# Reading the interface of a nanobody against a peptidase S26 domain-containing protein

The target is a peptidase S26 domain-containing protein from Alphaproteobacteria, possibly a single domain of it: MSDPVVIPLSAVASQTVLVPLSSQSIQLDIAQLATGLFMNITLNGTLVMAGVLCQDRTWIVRKSYFGLPGDLVFVDTMGTDDPDYSGLGKRYLLYYQEGQNV

The starting binder is a nanobody (VHH): EVQLVESGGGLVQPGRSLTLSCAASGFDFILYPLGWYRQAPGKQRELVAAILIDLIKYADSVKGRFTISRDNAKNSIYLQMNSLRPEDTALYYCARSDSYVNSDRPEYWGQGTQVTVSS

Here is the predicted structure of the unmutated complex.
């Protein structure tokens, strides 16, 4: 397993991040709603996951249905709270771990 | 159940090096802060080094001499201790915390491995 890659985020209510992961083009749309922080994942121009609730230390993809050979996870560096927009990029960090499919 | 097993302690002369190992099991290894702590005779346990993914911190007394590292394939962390001094003599523990900023208050502890630095 390689080292995890941190995905830089801004502390804003809505953002789109384009990042190469595992030699693939990944677009993350991240939006704060009243009920939580949600993510859409677009792989190589094709939307493959939508409306995924982001939770602390909970793998987002969990199974590779669309060929991403890894997974994404938020980690609260200050506790065990689910991420919200105001702490993105500092308190709540988003990581990609190549080789993680569970 | 969370398990942390330390190894690699021993008696060494001042100025020498020693590597400690900690094997972890029972939890998703990369998602929790892990660290090395030490307790010298008559003193409280103190943080030596902690790691969470790419975040690393050290006690001031060991900076530049000790290096914490992680091997995700072996679910293990290591402490490379160089330029050892008699004041590094302590029982060294591996421990897991609930968050990186709370690495001073771990929840789960190993049994410890003794490091003695003496001529």
């Amino acid at each position: 397993m390689s080292d995890p890659v941190v995905i830089p985020l801004s502390a804003v209510a809505s953002q789109t991040v384009l990042v190469p992961l595992s030699s693939q083009s990944i677009q993350l749309d991240i939006a704060q709603l009243a009920t939580g922080l949600f993510m859409n994942i677009t792989l190589n121009g094709t939307l493959v996951m939508a409306g995924v609730l982001c939770q602390d230390r909970t793998w987002i993809v969990r199974k590779s249905y669309f060929g991403l050979p890894g997974d994404l996870v938020f980690v609260d560096t200050m506790g065990t709270d689910d991420p919200d927009y105001s702490g993105l990029g500092k308190r709540y960090l988003l990581y990609y771990q190549e080789g993680q499919n569970v | 159940e969370v398990q942390l097993v330390e190894s690699g302690g021993g008696l060494v002369q001042p100025g020498r090096s020693l590597t400690l190992s900690c094997a972890a099991s029972g939890f998703d290894f990369i998602l929790y802060p892990l660290g090395w702590y030490r307790q010298a005779p008559g003193k409280q346990r103190e943080l030596v080094a902690a790691i969470l993914i790419d975040l690393i911190k050290y006690a001031d007394s060991v900076k530049g001499r000790f290096t914490i590292s992680r091997d995700n394939a072996k679910n293990s962390i290591y402490l490379q201790m160089n330029s050892l001094r008699p004041e590094d003599t302590a029982l060294y523990y591996c421990a897991r915390s609930d968050s990186y900023v709370n690495s001073d208050r771990p929840e789960y502890w190993g049994q410890g491995t003794q490091v003695t630095v003496s001529s």

The target's site combines strand residues Val73, Val75, Leu93, Tyr95 and Gln97 with loop residues Pro4, Val6, Arg57, Trp59 and Thr77 through Thr80. The binder's CDR1 loop lies near Arg57 and Trp59, CDR2 near Val75 and Tyr95, and CDR3 along the Thr77 loop. Numbering is sequential, without an antibody scheme. All structures and binding outcomes here are computed, and none has been checked by experiment.

## Asp54Glu

Q: What does a longer acidic side chain do in CDR2?

A: Predicted affinity is about unchanged, so Asp54 stays. It hydrogen-bonds to and rests against target Tyr95, whereas glutamate only grazes target Val6. The contacts do not explain why that loss costs so little.

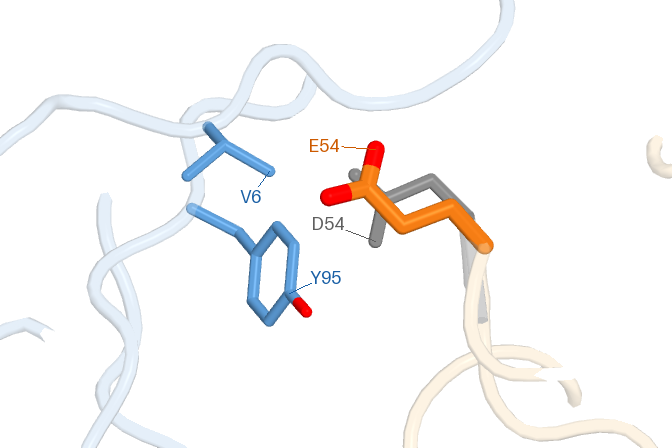
Asp54Glu, with the old side chain gray, the new one orange, and target Val6 and Tyr95 blue. Here and below, any dashes link polar atoms that lie close in one sampled model; the discussion ignores those that don't recur across predictions.

## Asp54Thr

Q: How does neutral threonine compare here?

A: It is predicted to bind about equally and is not kept. Threonine retains the hydrogen bond to target Tyr95 without the packing, while binder Val101 loses its backbone bond to target Thr77.

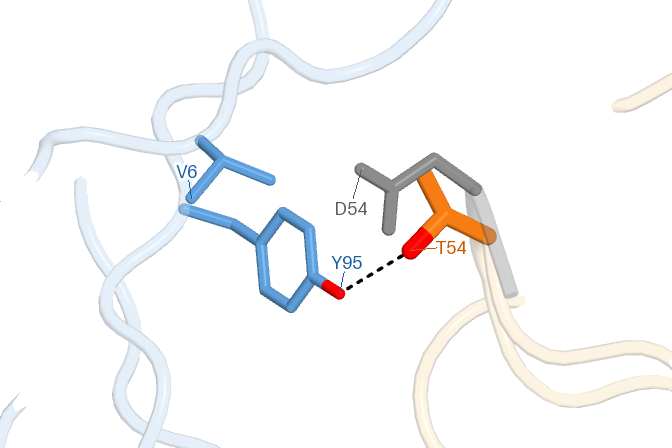
Asp54Thr beside target Val6 and Tyr95.

## Ile53Val/Asp98Glu

Q: What follows from shortening a CDR2 residue and lengthening one in CDR3?

A: Predicted affinity increases, and both mutations carry forward. Val53 keeps isoleucine's contacts with target Pro4 and Tyr95. Glu98 preserves a backbone hydrogen bond to target Arg57 and also reaches Thr80. Binder Asp54 shifts its packing from target Tyr95 to Val6, binder Leu55 meets target Leu93, and binder Leu31 leaves target Trp59. Neither mutation can be credited alone.

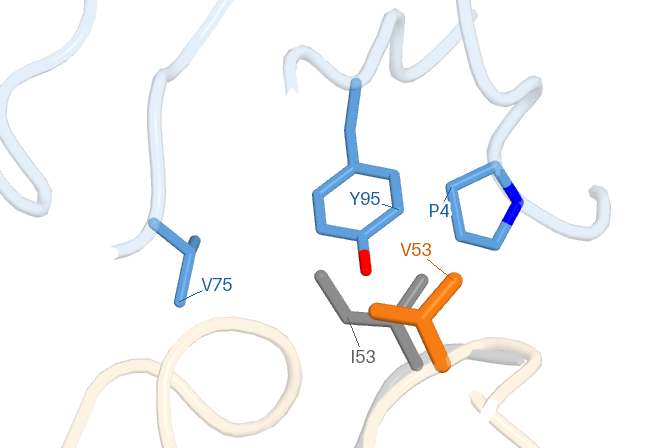
Ile53Val among target Pro4, Val75 and Tyr95.

## Tyr100Val

Q: What if valine replaces this CDR3 aromatic residue?

A: The design is predicted to bind far worse. Tyr100 pairs backbone to backbone with target Thr77, but the variant cannot be placed reliably. Valine's branching near the backbone may disfavor the loop shape needed for pairing.

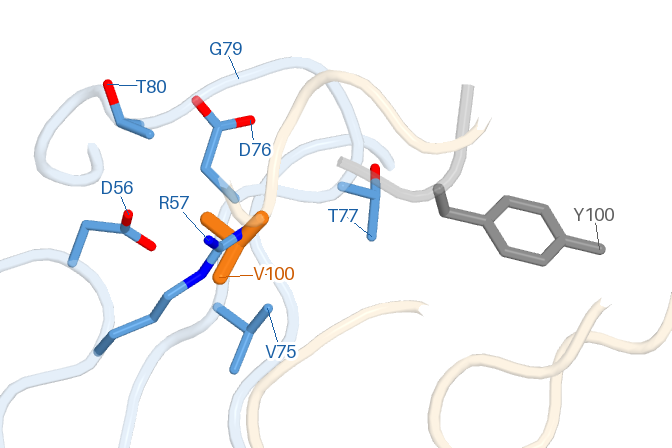
Tyr100Val overlaid on the earlier pose, near target Arg57, Val75 and Thr77.

## Glu98Asn

Q: How does a shorter, uncharged residue fare at binder position 98?

A: It is predicted to stabilize the complex, giving the best design so far. Asn98 still touches target Thr80 but gives up the backbone bond to Arg57. Binder Leu31 regains target Trp59, and binder Leu52 gains target Val75 and Thr77, while contacts with target Val6, Leu93 and Gly79 lapse. Better seating of those leucines may outweigh the losses.

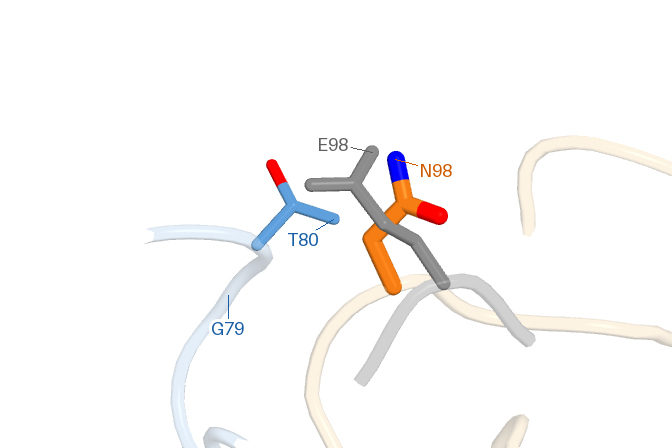
Glu98Asn beside target Gly79 and Thr80.

## Leu31Ser

Q: What happens when this CDR1 leucine becomes small and polar?

A: Predicted affinity decreases sharply. Leu31 nestles against target Arg57, Trp59 and Val73, and its backbone bonds to Arg57. Serine yields no dependable binding arrangement, probably because it cannot fill this largely hydrophobic patch.

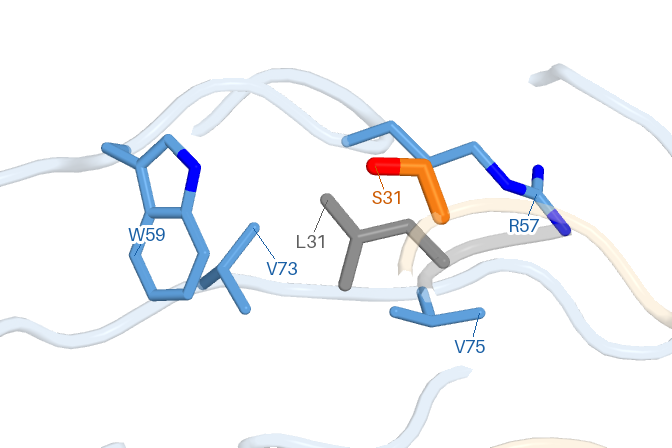
Leu31Ser overlaid on the earlier pose, with target Arg57, Trp59, Val73 and Val75.

## Tyr32His/Leu52Ile

Q: How does a smaller CDR1 ring combine with different branching in CDR2?

A: The pair is expected to hurt greatly. Tyr32 lies against target Arg57, and Leu52 against target Val75 and Thr77, but the variant's placement is uncertain. Either mutation, or both, could be responsible.

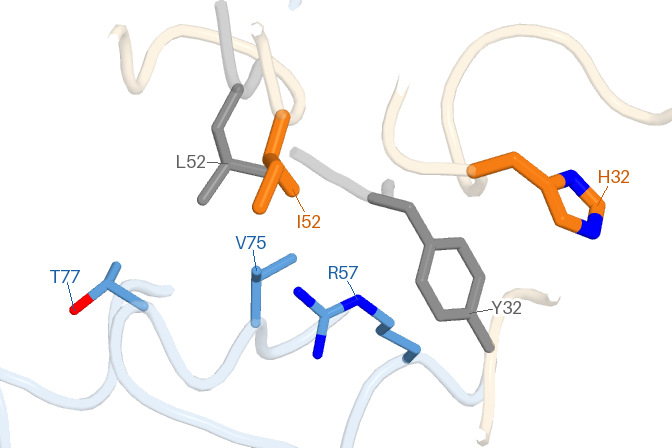
Tyr32His/Leu52Ile with target Arg57, Val75 and Thr77.

## Asp54Thr alongside Val53 and Asn98

Q: What does threonine do in the updated binder?

A: Predicted binding holds level, and Asp54 remains. Threonine matches its hydrogen bond and packing with target Tyr95, while binder Leu55 gains target Leu93. The negative charge appears dispensable.

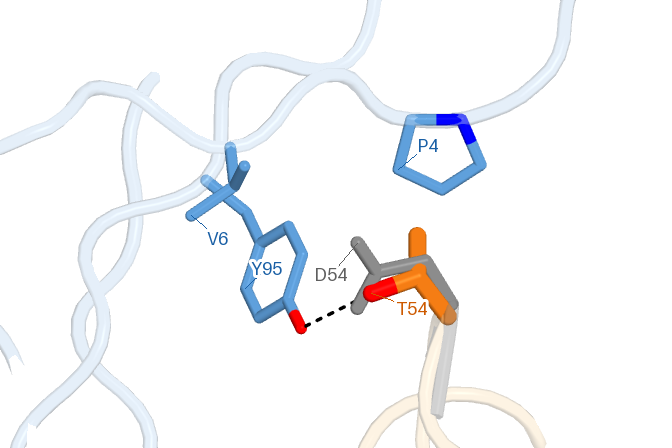
Asp54Thr near target Pro4, Val6 and Tyr95.

## Ser99Tyr

Q: What does an aromatic ring do at this CDR3 position?

A: It is predicted to destabilize the complex severely. Ser99 touches target Met78 and hydrogen-bonds to its backbone; tyrosine touches Met78 and Gly79 without that bond. Binder Val101 also loses its hold on target Thr77 and Met78, suggesting that the ring displaces the loop.

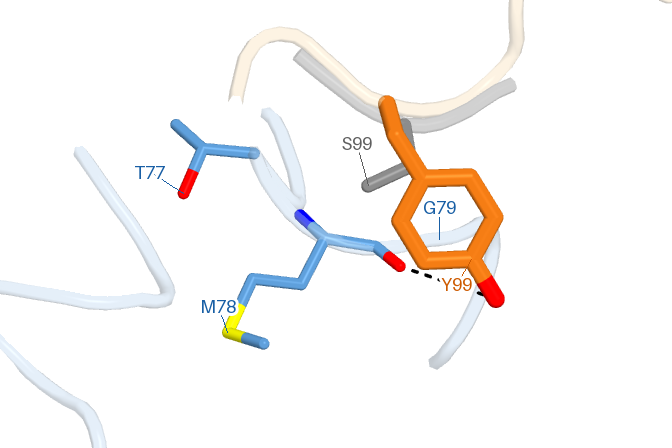
Ser99Tyr beside target Thr77, Met78 and Gly79.

## Leu52Asn

Q: How does an amide compare with this CDR2 leucine?

A: The design is expected to be a much weaker binder. Leucine's packing against target Val75 and Thr77 gives way to an unresolved binding mode. Asparagine is similar in size, so lost hydrophobicity is a plausible cause.

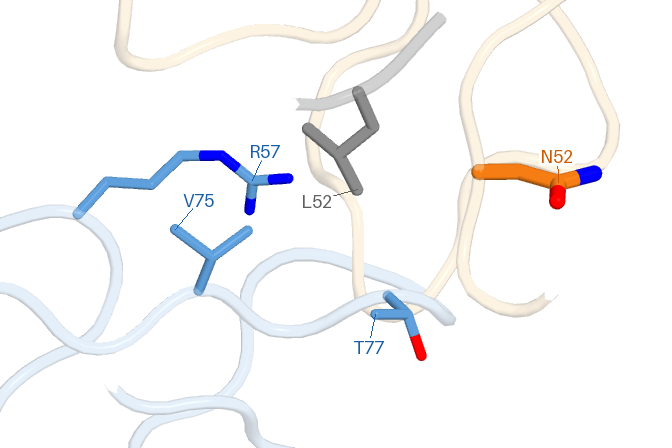
Leu52Asn overlaid on the earlier pose, with target Arg57, Val75 and Thr77.

## Val101Leu

Q: What comes of a slightly larger hydrophobic residue in CDR3?

A: Predicted affinity decreases steeply. Both residues pair with the backbone of target Thr77 and touch Thr77 and Met78, so the contacts leave this result unexplained.

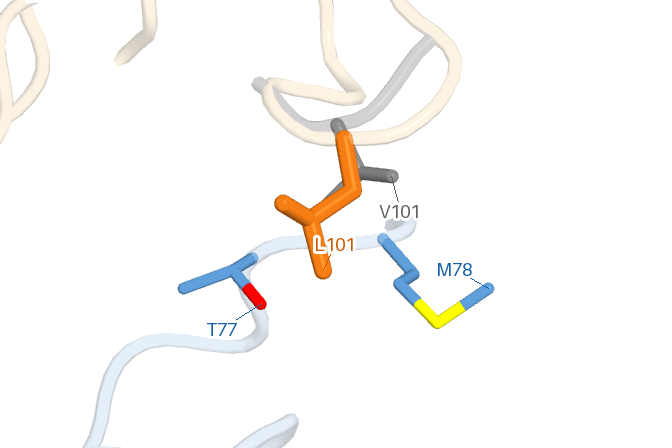
Val101Leu beside target Thr77 and Met78.

## Asp54Val/Tyr100Ser

Q: What if CDR2 loses a charge while CDR3 loses a ring?

A: The design is predicted to bind much worse. Position 54 exchanges its hydrogen bond and packing with target Tyr95 for contact with Val6. Position 100 trades backbone pairing with target Thr77 for contact with Met78. Binder Asn98 leaves target Thr80, and binder Ser99 leaves target Met78 to bond with Arg57. CDR3 seems to rearrange, though neither mutation is isolated.

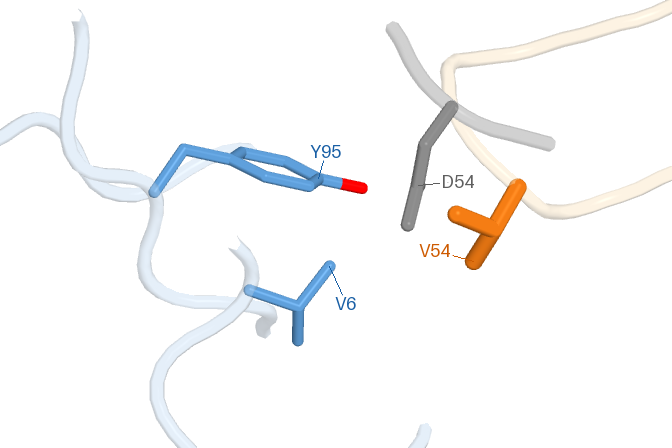
Asp54Val near target Val6 and Tyr95.

## Pro33Leu

Q: What happens when leucine replaces the CDR1 proline?

A: The mutation is expected to hurt badly. Pro33 only brushes target Arg57, yet the variant has no trustworthy modeled fit. Proline's rigidity may shape CDR1, or leucine may be too bulky.

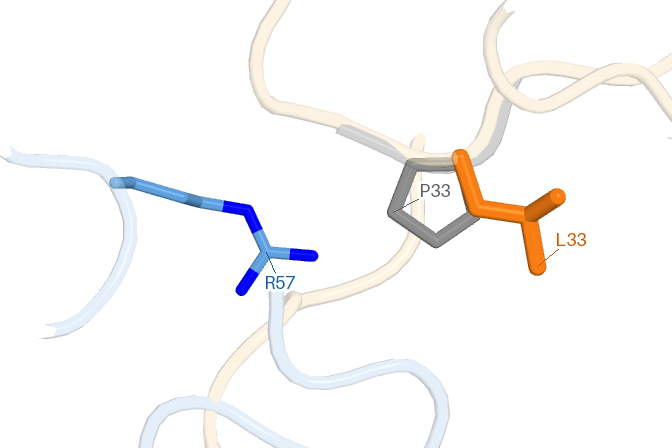
Pro33Leu overlaid on the earlier pose, beside target Arg57.

## Ser99Leu

Q: How does an aliphatic side chain fare at binder position 99?

A: Predicted affinity falls a long way. Leucine lacks the hydroxyl that bonds to target Met78's backbone, and no convincing complex emerges. Together with tyrosine's result, this suggests a need for a small polar residue.

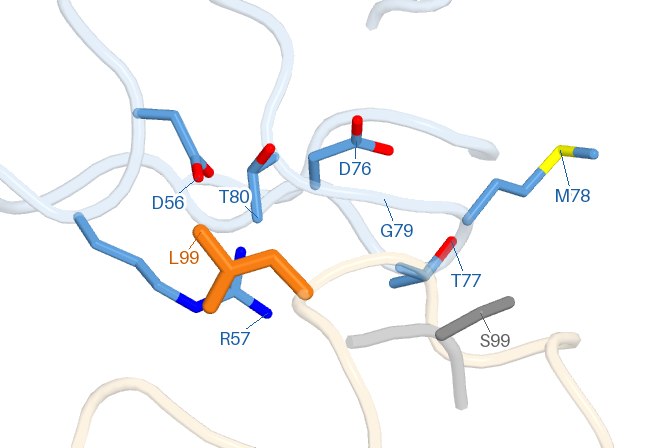
Ser99Leu overlaid on the earlier pose, near target Arg57, Thr77, Met78 and Gly79.

## Tyr32Trp

Q: What does a larger ring system do in CDR1?

A: This is expected to be a stronger binder and becomes the best design so far. Tryptophan keeps tyrosine's contact with target Arg57 and adds Thr80. Its broader face, well suited to lying against arginine, probably helps by bridging the two target loops.

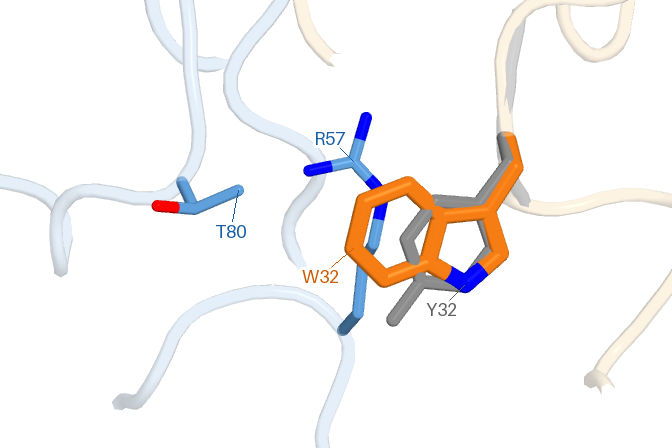
Tyr32Trp with target Arg57 and Thr80.

## Leu52His

Q: How does a polar ring fare at binder position 52?

A: It is predicted to destabilize the complex greatly. Leucine covers target Val75 and Thr77, whereas the histidine variant finds no reliable orientation. As with asparagine, polarity probably suits this surface poorly.

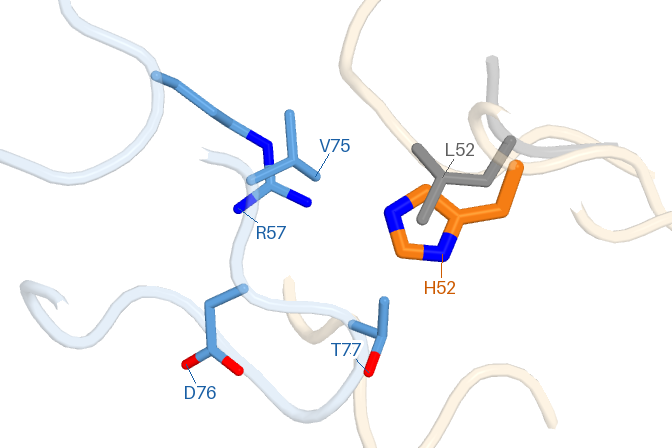
Leu52His overlaid on the earlier pose, near target Arg57, Val75 and Thr77.

## Tyr100Thr

Q: What if binder position 100 keeps a hydroxyl without the ring?

A: The design is predicted to bind far worse. Thr100 merely skims target Thr77, and both it and binder Val101 lose their backbone pairing there, although binder Leu55 gains contact with Thr77. As valine's result also suggests, tyrosine may support the loop's shape.

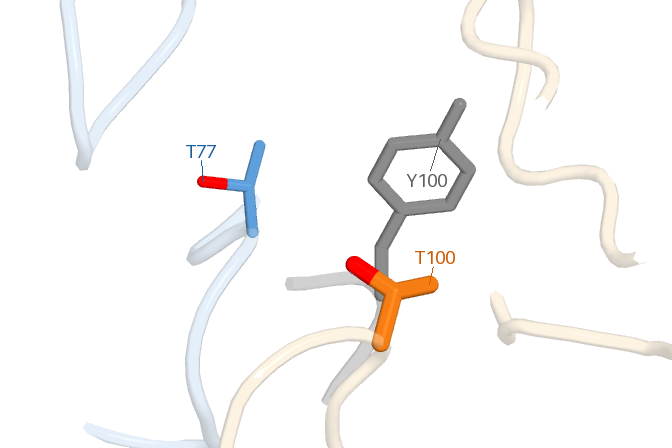
Tyr100Thr beside target Thr77.

## Asp54Asn

Q: What follows from turning this CDR2 acid into its amide?

A: Predicted affinity stays about the same, so Asp54 is retained. Asparagine preserves the hydrogen bond and packing with target Tyr95, again suggesting that charge matters little here.

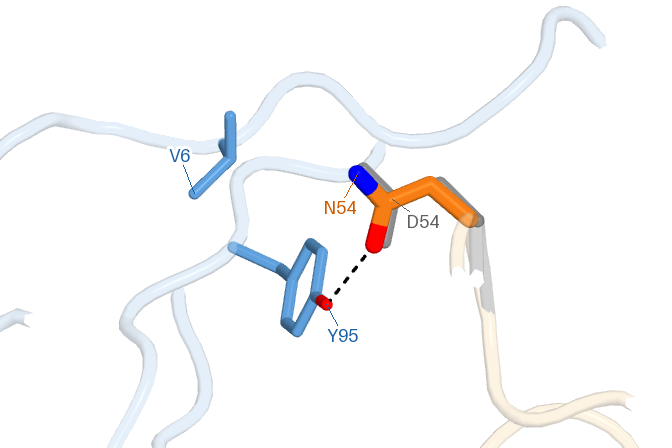
Asp54Asn beside target Val6 and Tyr95.

## Tyr32Trp/Ile53Val/Asp98Asn

The best design overall carries these mutations, has a confidently modeled interface, and is predicted to bind far better than the start: EVQLVESGGGLVQPGRSLTLSCAASGFDFILWPLGWYRQAPGKQRELVAAILVDLIKYADSVKGRFTISRDNAKNSIYLQMNSLRPEDTALYYCARSNSYVNSDRPEYWGQGTQVTVSS

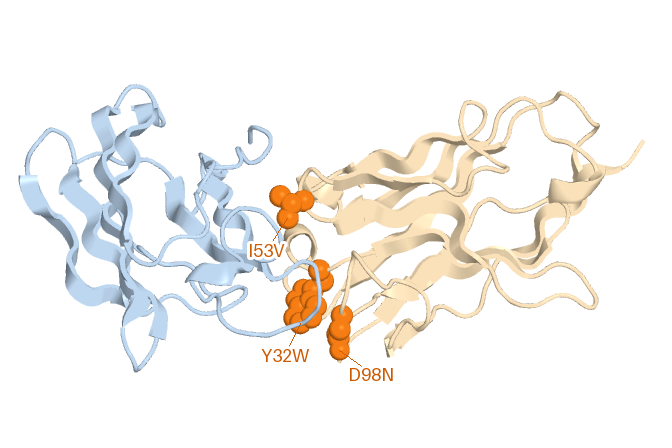
The final complex, with the target pale blue, the binder pale orange, and Trp32, Val53 and Asn98 as orange spheres.

## What this target wants from a binder

The predictions favor hydrophobic anchors: binder Leu31 against target Arg57, Trp59 and Val73, and binder Leu52 against target Val75 and Thr77. They also favor a broad aromatic at binder position 32, spanning target Arg57 and Thr80, followed by proline.

In CDR3, they favor neutral Asn98, small polar Ser99, and Tyr100 and Val101 paired with the backbone of target Thr77. In CDR2, valine fits position 53, and position 54 tolerates aspartate, glutamate, threonine or asparagine. For predicted affinity, the changes to avoid are polar residues at binder positions 31 and 52, added bulk at 33, 99 and 101, and small replacements for Tyr100.